Redesigning an antibody Fv against a CRM domain-containing protein

The starting design is an antibody Fv whose heavy chain (HC) and light chain (LC) both rest against a CRM domain-containing protein from Betaproteobacteria.

Starting design: VH: DVQLQESGPSLVKPSQTLSLTCSVTGDSVSRRTWSWIRKFPGNRLEYMGYVDYSGSTFYNPSLKSRISITRDTSKNQYYLDLNSVTTEDTATYYCANSNLRYWGQGTLVTVSA VL: DIVLTQSPATLSVTPGNSVSLSCRASQSVDFRLHWYQQKSHESPRLLIKYIDVRMSGIPSRFSGSGSGTDFTLSINSVETEDFGMYFCQQSADSPLTFGGGTKLEIK

Target: MMLNNKQIKALKAEAHHLKTTVSIGSKGITNQVISEITNTINFHELIKIQIQSDTKEDRLKIAKEICQATESEFVQLIGKQAVIFKRKDEESKFSI

A model of the two together, with the target as the first chain:
Amino acid sequence: MMLNNKQIKALKAEAHHLKTTVSIGSKGITNQVISEITNTINFHELIKIQIQSDTKEDRLKIAKEICQATESEFVQLIGKQAVIFKRKDEESKFSI
Amino acid sequence: DVQLQESGPSLVKPSQTLSLTCSVTGDSVSRRTWSWIRKFPGNRLEYMGYVDYSGSTFYNPSLKSRISITRDTSKNQYYLDLNSVTTEDTATYYCANSNLRYWGQGTLVTVSA
Amino acid sequence: DIVLTQSPATLSVTPGNSVSLSCRASQSVDFRLHWYQQKSHESPRLLIKYIDVRMSGIPSRFSGSGSGTDFTLSINSVETEDFGMYFCQQSADSPLTFGGGTKLEIK
């Protein structure tokens, strides 16, 4: 799902209080990391992940690649924390 | 594995309503947002609108008084109605999912007297 | 509406050479700029989303770059299957809009 700026703003507001659920360490994007994120986002829909990388450009690229691999949408990156969204098939908490 | 297929008439007369069906397999119409897009002669693409999982719609303001997007979840189909067509509505019409990753094959609709 | 202007309208290239296609937005679209390929008699195919993220199955010779209002799709060592239309599309504001396209053709 491609999110527009109005939808992104709403999700940013919801994400403000979220705690980091998955961390991506020095090993980067592995099959294990993608599987863990997929399980977590399928259950919670909106999650915050920590990306341990040296530059913002690297962190942004990693976040976008995670979104591609997990079929989720990029919401925001602040510092080392990325917010991603994937709406559930059924009984979603989100109306978008 | 999601597949979309447009169907409907290929010729519509001016002032009539253009009506198209999108048949969806591999996913449920009731669970997602589904879109219509058209491509005019000369390769200009226009996003027309969507119907979401709750049945709520968004319509491109350029079309809002003429367009209706509806669905029938029991048939796993959604529909485009475009009222009061003119020759300027001649285009290839595509149905697509919400992130525009999966598209139907497209159907050419010609509006002529 | 956000207007996306693609240039050039037509780009003739010999297979094996590299090309760059330009897309310029009338206002900032942040990261929400995407690229599609459409070959004759086919539907559009999403190549790259969010400026520079290739979709699964897209060859590495395709890459995207840019920021804000100026974006580029690059194709290194063009292959014969790459000829066709290329469109940029923004999802930063409603309605979603597409560029006018660049036709990539054999020289």

Numbering runs sequentially along each chain, following no antibody scheme, and residues without an HC or LC label are the target's. All structures and outcomes here are computed, with binding changes reflecting a model's assessment of each interface rather than a measurement.

HC Arg31 and HC Arg32 form salt bridges with Asp89, while HC Tyr53 lies against Arg87 and Ser95. HC Asn99, LC His34 and LC Ser91 gather around the N-terminal methionines. LC Arg32 hydrogen-bonds to the strand backbone at Phe74 and Val75, and LC Asp52 pairs with Lys64 on a helix. This design is the first reference, the best so far, against which mutations are compared.

Q: Round 1 puts leucine in place of LC Phe31 and arginine in place of LC Tyr50. What happens?

A: The pair is predicted to impair binding. LC Phe31 lay against Phe74, and LC Tyr50 met Lys64 and Glu73. The variant cannot be placed reliably, so its contacts are unknown, but losing both rings and adding positive charge beside Lys64 are plausible costs.

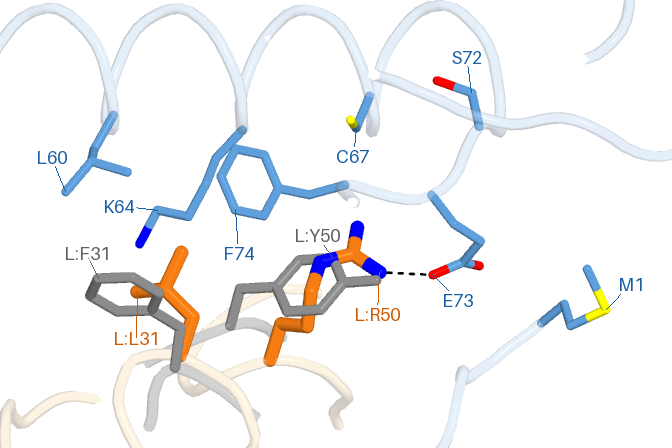
Arginine in place of LC Tyr50 and leucine in place of LC Phe31 near Lys64, Glu73 and Phe74, with old side chains gray, new ones orange and target residues blue. The close-ups each come from a single predicted structure, whose polar contacts are dashed; only those that persist from model to model count as bonds in the text.

Q: What about glutamate in place of HC Arg32, with isoleucine in place of LC Arg54, in round 2?

A: These mutations are predicted to be deleterious, and the pose becomes uncertain. LC Arg54 only grazed Gln68, but HC Arg32 paired with Asp89, which would be expected to repel a glutamate.

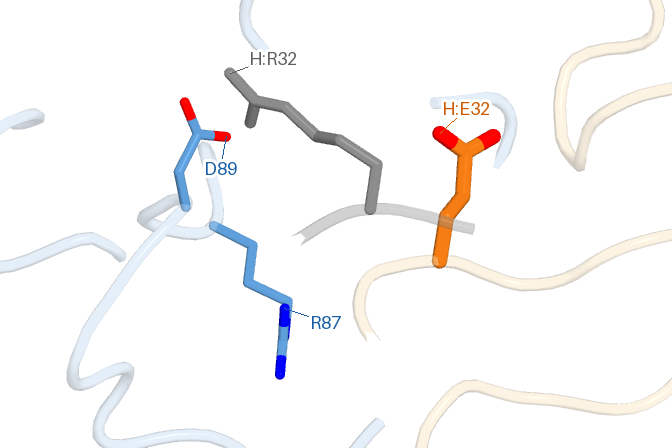
Glutamate in place of HC Arg32, near Arg87 and Asp89.

Q: How does round 3 fare, with leucine in place of HC Arg32 and glutamine in place of LC Ser94?

A: It is predicted to impair binding, and no dependable pose emerges. Leucine cannot form the salt bridge with Asp89, and the longer glutamine may not reproduce the serine's hydrogen bond to Asn4.

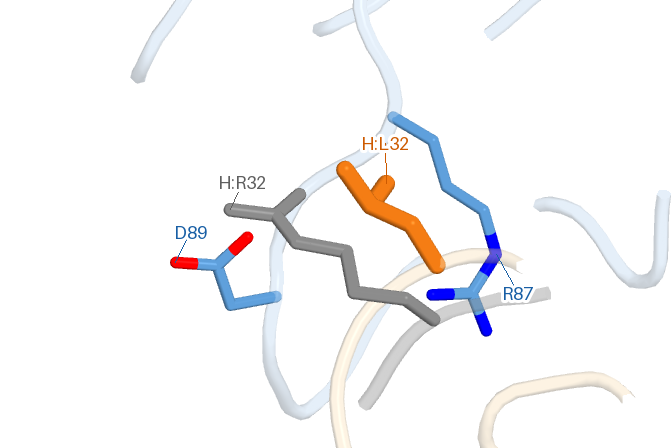
Leucine in place of HC Arg32, near Arg87 and Asp89.

Q: Round 4 has asparagine in place of HC Asp52, threonine in place of both LC Arg32 and LC Ser91, and phenylalanine in place of LC Asp52. What follows?

A: The set is predicted to be deleterious. HC Asp52 had no consistent contact, but the others held the strand backbone, Met2 and Lys64, respectively. Threonine is probably too short to reach the strand and phenylalanine cannot make a salt bridge, though the unresolved pose leaves the cause open.

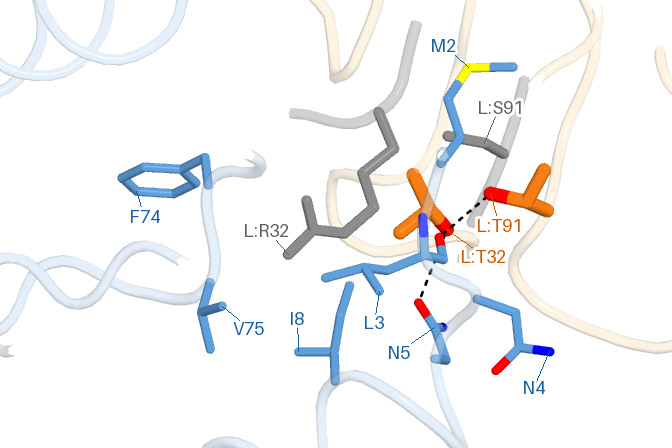
Threonine in place of LC Arg32 and LC Ser91, near Met2, Ile8, Phe74 and Val75.

Q: What comes of round 5, with proline in place of HC Thr33, alanine in place of HC Asn99, glutamine in place of LC Met55 and arginine in place of LC Ser56?

A: Together they are predicted to improve binding greatly, and all four enter the reference. HC Pro33 gains a contact with Met1, while HC Ala99 keeps Met1 but gives up Met2. LC Gln55 turns a glancing contact with Gln68 into a hydrogen bond, and LC Arg56 stays peripheral. Elsewhere, HC Tyr53 gains Ile96 and LC Ala92 loses a hydrogen bond to Asn5. Nonpolar groups may suit Met1, but no mutation can be credited alone.

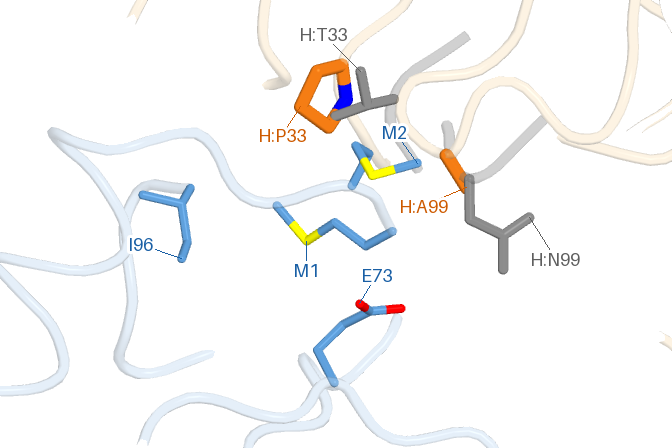
Alanine in place of HC Asn99 and proline in place of HC Thr33, near Met1 and Met2.

Q: Round 6 puts arginine in place of HC Pro33, leucine in place of HC Tyr50, asparagine in place of LC Asp52 and tyrosine in place of LC Gln89. What is the result?

A: This is predicted to be strongly deleterious, with no trustworthy placement. HC Tyr50 and LC Gln89 made only marginal contacts. The likelier costs are a long, charged side chain where proline met Met1, and the loss of the charge paired with Lys64.

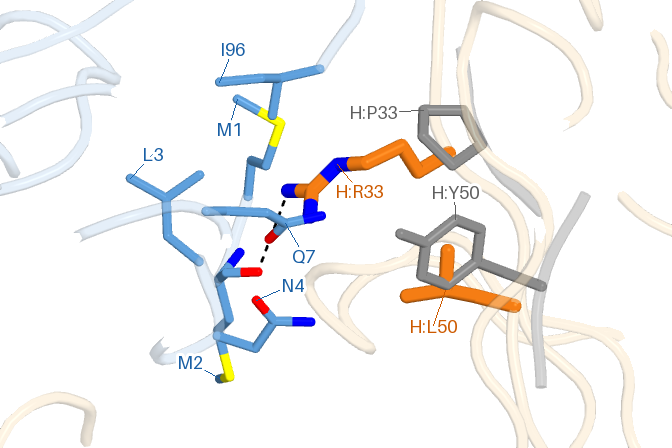
Arginine in place of HC Pro33 and leucine in place of HC Tyr50, near Met1, Asn4 and Gln7.

Q: In round 7, what do alanine in place of HC Tyr53 and valine in place of LC Ser94 do?

A: They are predicted to impair binding. The tyrosine covered Arg87, Ser95 and Ile96 and hydrogen-bonded to the Phe94 backbone, whereas alanine meets only Ser95. LC Val94 settles against Asn4, but LC Gln55 loses its bond to Gln68. The reduced coverage of the target's tail may outweigh the gain.

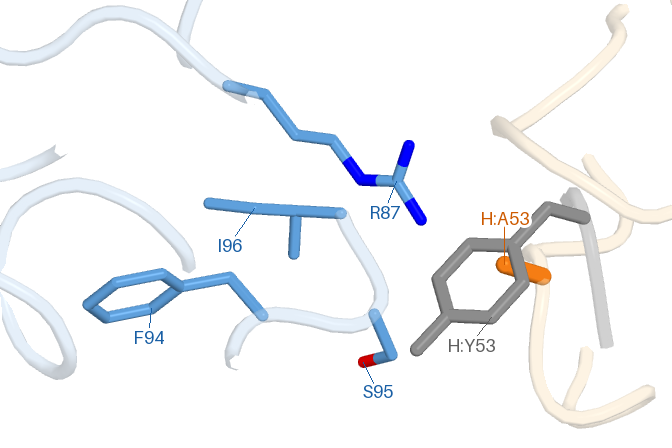
Alanine in place of HC Tyr53, near Arg87, Phe94, Ser95 and Ile96.

Q: Round 8 combines threonine in place of HC Pro33, serine in place of LC Arg56, glycine in place of LC Ser91 and glutamate in place of LC Asp93. How does it compare?

A: It is predicted to impair binding severely. Two mutations reverse parts of round 5, and the others alter residues that touched Met2 and hydrogen-bonded to Asn5. The pose is too uncertain to separate their effects.

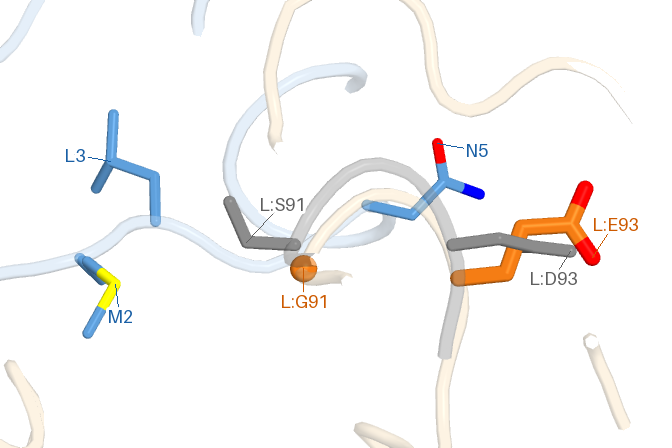
Glycine in place of LC Ser91 and glutamate in place of LC Asp93, near Met2, Leu3 and Asn5.

Q: What about round 9, with tryptophan in place of both HC Tyr50 and LC Ile51, glutamine in place of LC Arg56 and aspartate in place of LC Ser91?

A: The combination is predicted to be highly deleterious, and the model cannot settle on a pose. Of the old residues, only LC Ser91 made firm contact, with Met2. A charge beside that nonpolar side chain may be costly, as may two bulky rings.

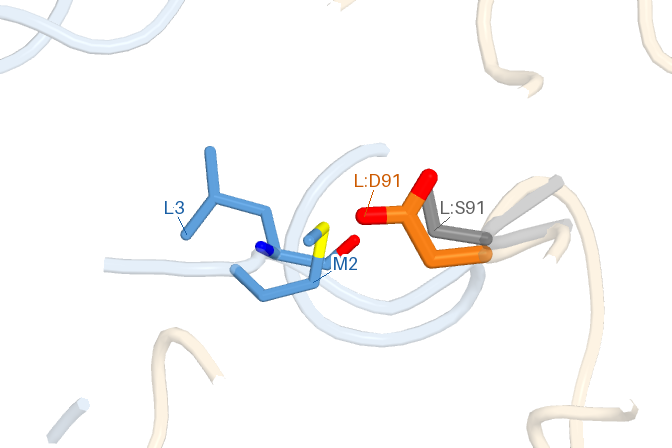
Aspartate in place of LC Ser91 near Met2 and Leu3, with the variant laid onto the earlier design's pose.

Q: Round 10 has methionine in place of HC Pro33, glutamine in place of HC Tyr53, leucine in place of LC Arg32 and serine in place of LC Arg54. What happens?

A: Binding is predicted to be greatly impaired, and the placement is unreliable. The old residues met Met1, the tail, the strand and the Gln68 backbone, respectively. Leucine cannot supply the arginine's hydrogen bonds to the strand, but disturbing so many sites obscures the cause.

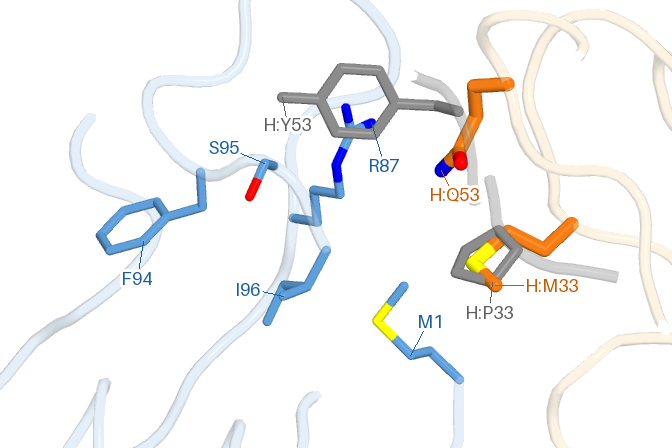
Glutamine in place of HC Tyr53 and methionine in place of HC Pro33, near Met1, Arg87, Ser95 and Ile96.

Q: What does aspartate in place of LC Ser94 do by itself, in round 11?

A: It is predicted to be deleterious. Where serine brushed Asn4 and Asn5, aspartate hydrogen-bonds to Asn5, and the HC gains N-terminal contacts. However, LC Arg32 loses its bond to the Phe74 backbone, and LC Tyr50 lets go of Glu73 and Phe74. The local gain seems to cost grip on the strand.

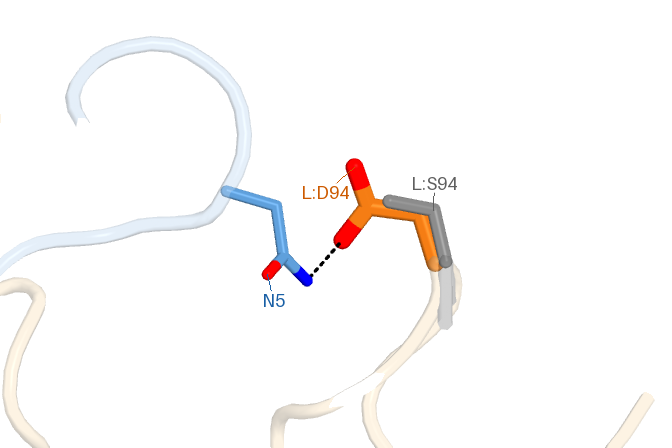
Aspartate in place of LC Ser94 beside Asn5, with the old binder laid onto the new pose.

Q: Round 12 pairs aspartate in place of LC Ser94 with aspartate in place of HC Arg101. What is the outcome?

A: The pair is predicted to be beneficial, and both join the reference. HC Arg101 had no consistent contact, but HC Asp101 lies against Met1 and Met2 and hydrogen-bonds to the Met2 backbone, whose NH would suit a carboxylate. LC Asp94 again bonds to Asn5. The pose shifts: HC Arg32 leaves Asp89 for Met1, HC Tyr53 leaves Arg87, and LC Arg32 leaves Ile8. Comparison with round 11 credits HC Asp101, at least alongside LC Asp94.

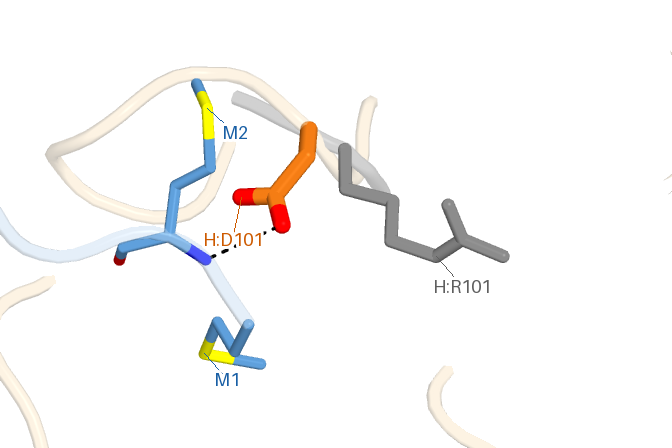
Aspartate in place of HC Arg101 beside Met1 and Met2, with the old binder laid onto the new pose.

Q: How does round 13 fare, with histidine in place of LC Tyr50 and threonine in place of LC Ser91?

A: It is predicted to impair binding markedly. Histidine retains the backbone hydrogen bond to Lys64, but threonine loses the one to Asn5. HC Asn97 and HC Asp101 also release Met1, and HC Ser98 loses its bond to Asn4. A smaller ring or a branched side chain may unsettle the target's N-terminus.

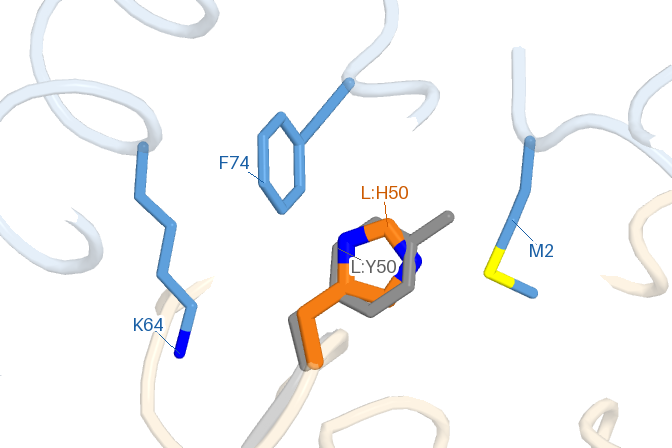
Histidine in place of LC Tyr50, near Met2, Lys64 and Phe74.

Q: And round 14, with only glycine in place of LC Ser91?

A: Glycine is predicted to improve binding and is carried forward. The backbone hydrogen bond to Asn5 persists, needing no side chain, and HC Tyr53 gains one to the Ser95 backbone. The local contacts do not explain the improvement. Round 8 included this mutation too, but with three others and an earlier reference.

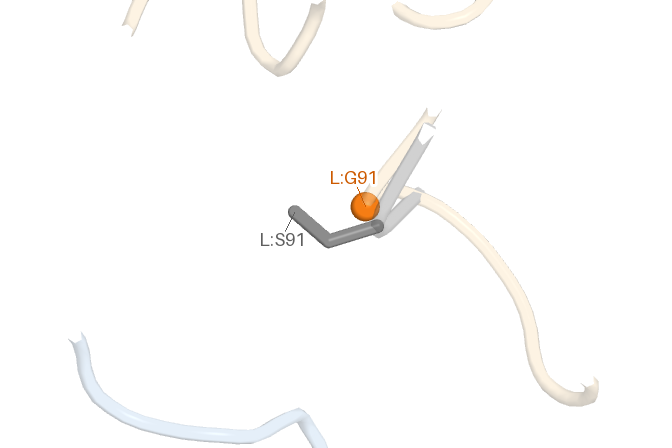
Glycine in place of LC Ser91, with no target residue close enough to be drawn.

Q: Round 15 puts valine in place of HC Pro33, tryptophan in place of LC Phe31, serine in place of LC Arg54 and arginine in place of LC Gly91. What follows?

A: These are predicted to be strongly deleterious. Valine loosens the contact with Gln7, tryptophan keeps Phe74 but loses Leu60, and serine drops the hydrogen bond to Gln68. LC Arg91 adds contacts with Met2, yet HC Arg32 and HC Asn97 release Met1. The scattered losses apparently outweigh the gains.

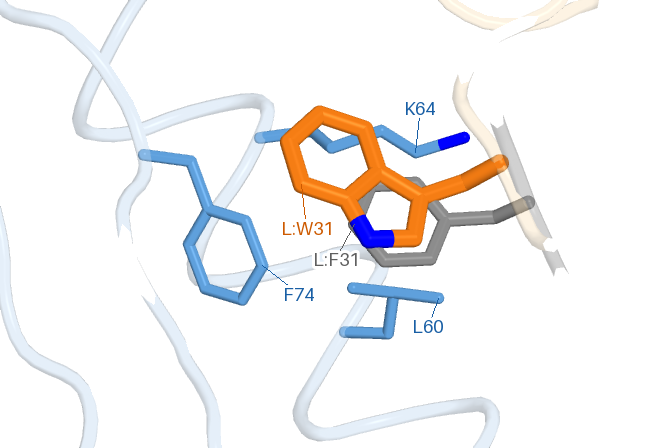
Tryptophan in place of LC Phe31, near Leu60, Lys64 and Phe74.

Q: What does glutamate in place of LC Arg32 do in round 16?

A: This single mutation is predicted to impair binding severely, leaving no credible pose. Arginine hydrogen-bonded to the Val75 backbone, presumably donating to its carbonyl, which glutamate cannot do. A need for a long donor would also fit the threonine and leucine of rounds 4 and 10.

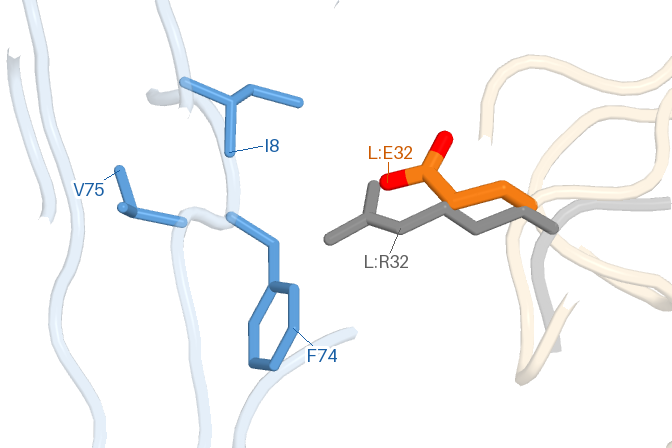
Glutamate in place of LC Arg32, near Ile8, Phe74 and Val75.

Q: What about isoleucine in place of HC Tyr53, in round 17?

A: It is predicted to be neutral, so the reference keeps tyrosine. Isoleucine loses the hydrogen bond to the Ser95 backbone but still lies against Ser95 and Ile96. Nonpolar bulk seems to matter more than that bond, consistent with the poorer variants containing alanine or glutamine here.

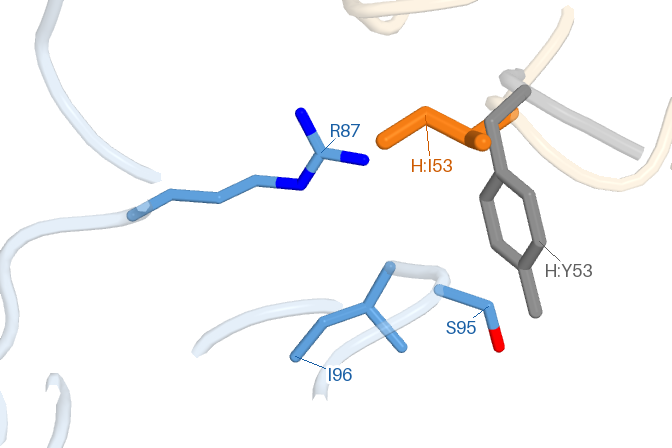
Isoleucine in place of HC Tyr53, near Arg87, Ser95 and Ile96.

Q: Round 18 has lysine in place of HC Arg32, aspartate in place of HC Asn97, tyrosine in place of LC His34 and glutamate in place of LC Asp94. What is the result?

A: Though chemically modest, the set is predicted to be highly deleterious. Both HC positions lose Met1, LC Tyr34 keeps Met2, and LC Glu94 bonds to Asn4 instead of Asn5. The pose shifts, restoring contacts with Arg87 and Ile8 but parting HC Pro33 from Gln7 and HC Asp52 from Lys6. A looser hold on the N-terminal segment may be the cost.

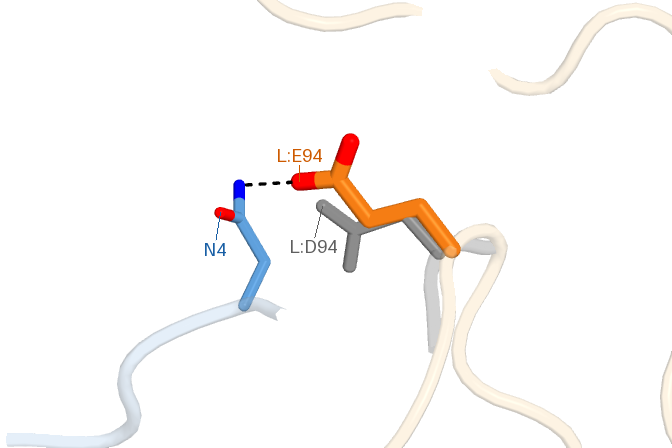
Glutamate in place of LC Asp94 beside Asn4, with the old binder laid onto the new pose.

The best design overall is that of round 14, which is predicted to bind far better than the start and has a confidently modelled interface. It carries HC Pro33, Ala99 and Asp101, and LC Gln55, Arg56, Gly91 and Asp94.

Final design: VH: DVQLQESGPSLVKPSQTLSLTCSVTGDSVSRRPWSWIRKFPGNRLEYMGYVDYSGSTFYNPSLKSRISITRDTSKNQYYLDLNSVTTEDTATYYCANSALDYWGQGTLVTVSA VL: DIVLTQSPATLSVTPGNSVSLSCRASQSVDFRLHWYQQKSHESPRLLIKYIDVRQRGIPSRFSGSGSGTDFTLSINSVETEDFGMYFCQQGADDPLTFGGGTKLEIK

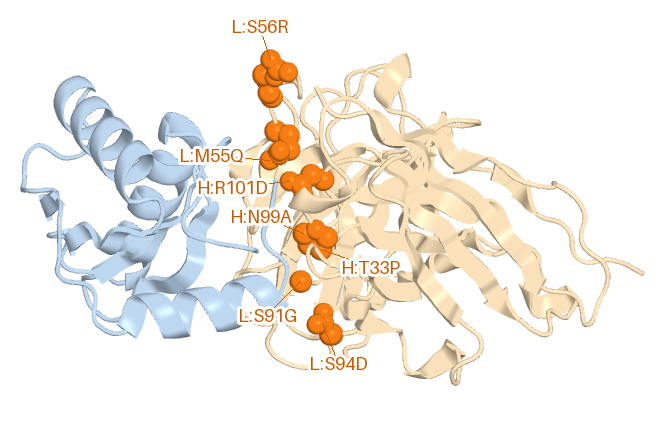
The whole final complex, with the target pale blue, the binder pale orange and side chains that differ from the start shown as orange spheres.

The predictions favor a binder that encloses the target's N-terminus. HC Arg32, Trp34, Asn97 and Tyr102 surround Met1, while HC Ala99, LC His34 and LC Tyr50 meet Met2. An aspartate at HC position 101 holds the Met2 backbone, and glycine is preferred at LC position 91. Short polar groups bond to Asn4 and Asn5, though LC Asp94 appears in an improved design only alongside HC Asp101.

Further out, the predictions favor a long hydrogen-bond donor at LC position 32 for the strand backbone and a sizeable hydrophobic side chain at HC position 53 for Ser95 and Ile96. With less direct evidence, they support keeping HC Pro33, LC Phe31 and the salt bridges from HC Asp52 to Lys6, LC Asp52 to Lys64 and HC Arg31 to Asp89. They argue against an acid at LC position 32, larger residues at LC position 91, and combinations that loosen the hold on Met1.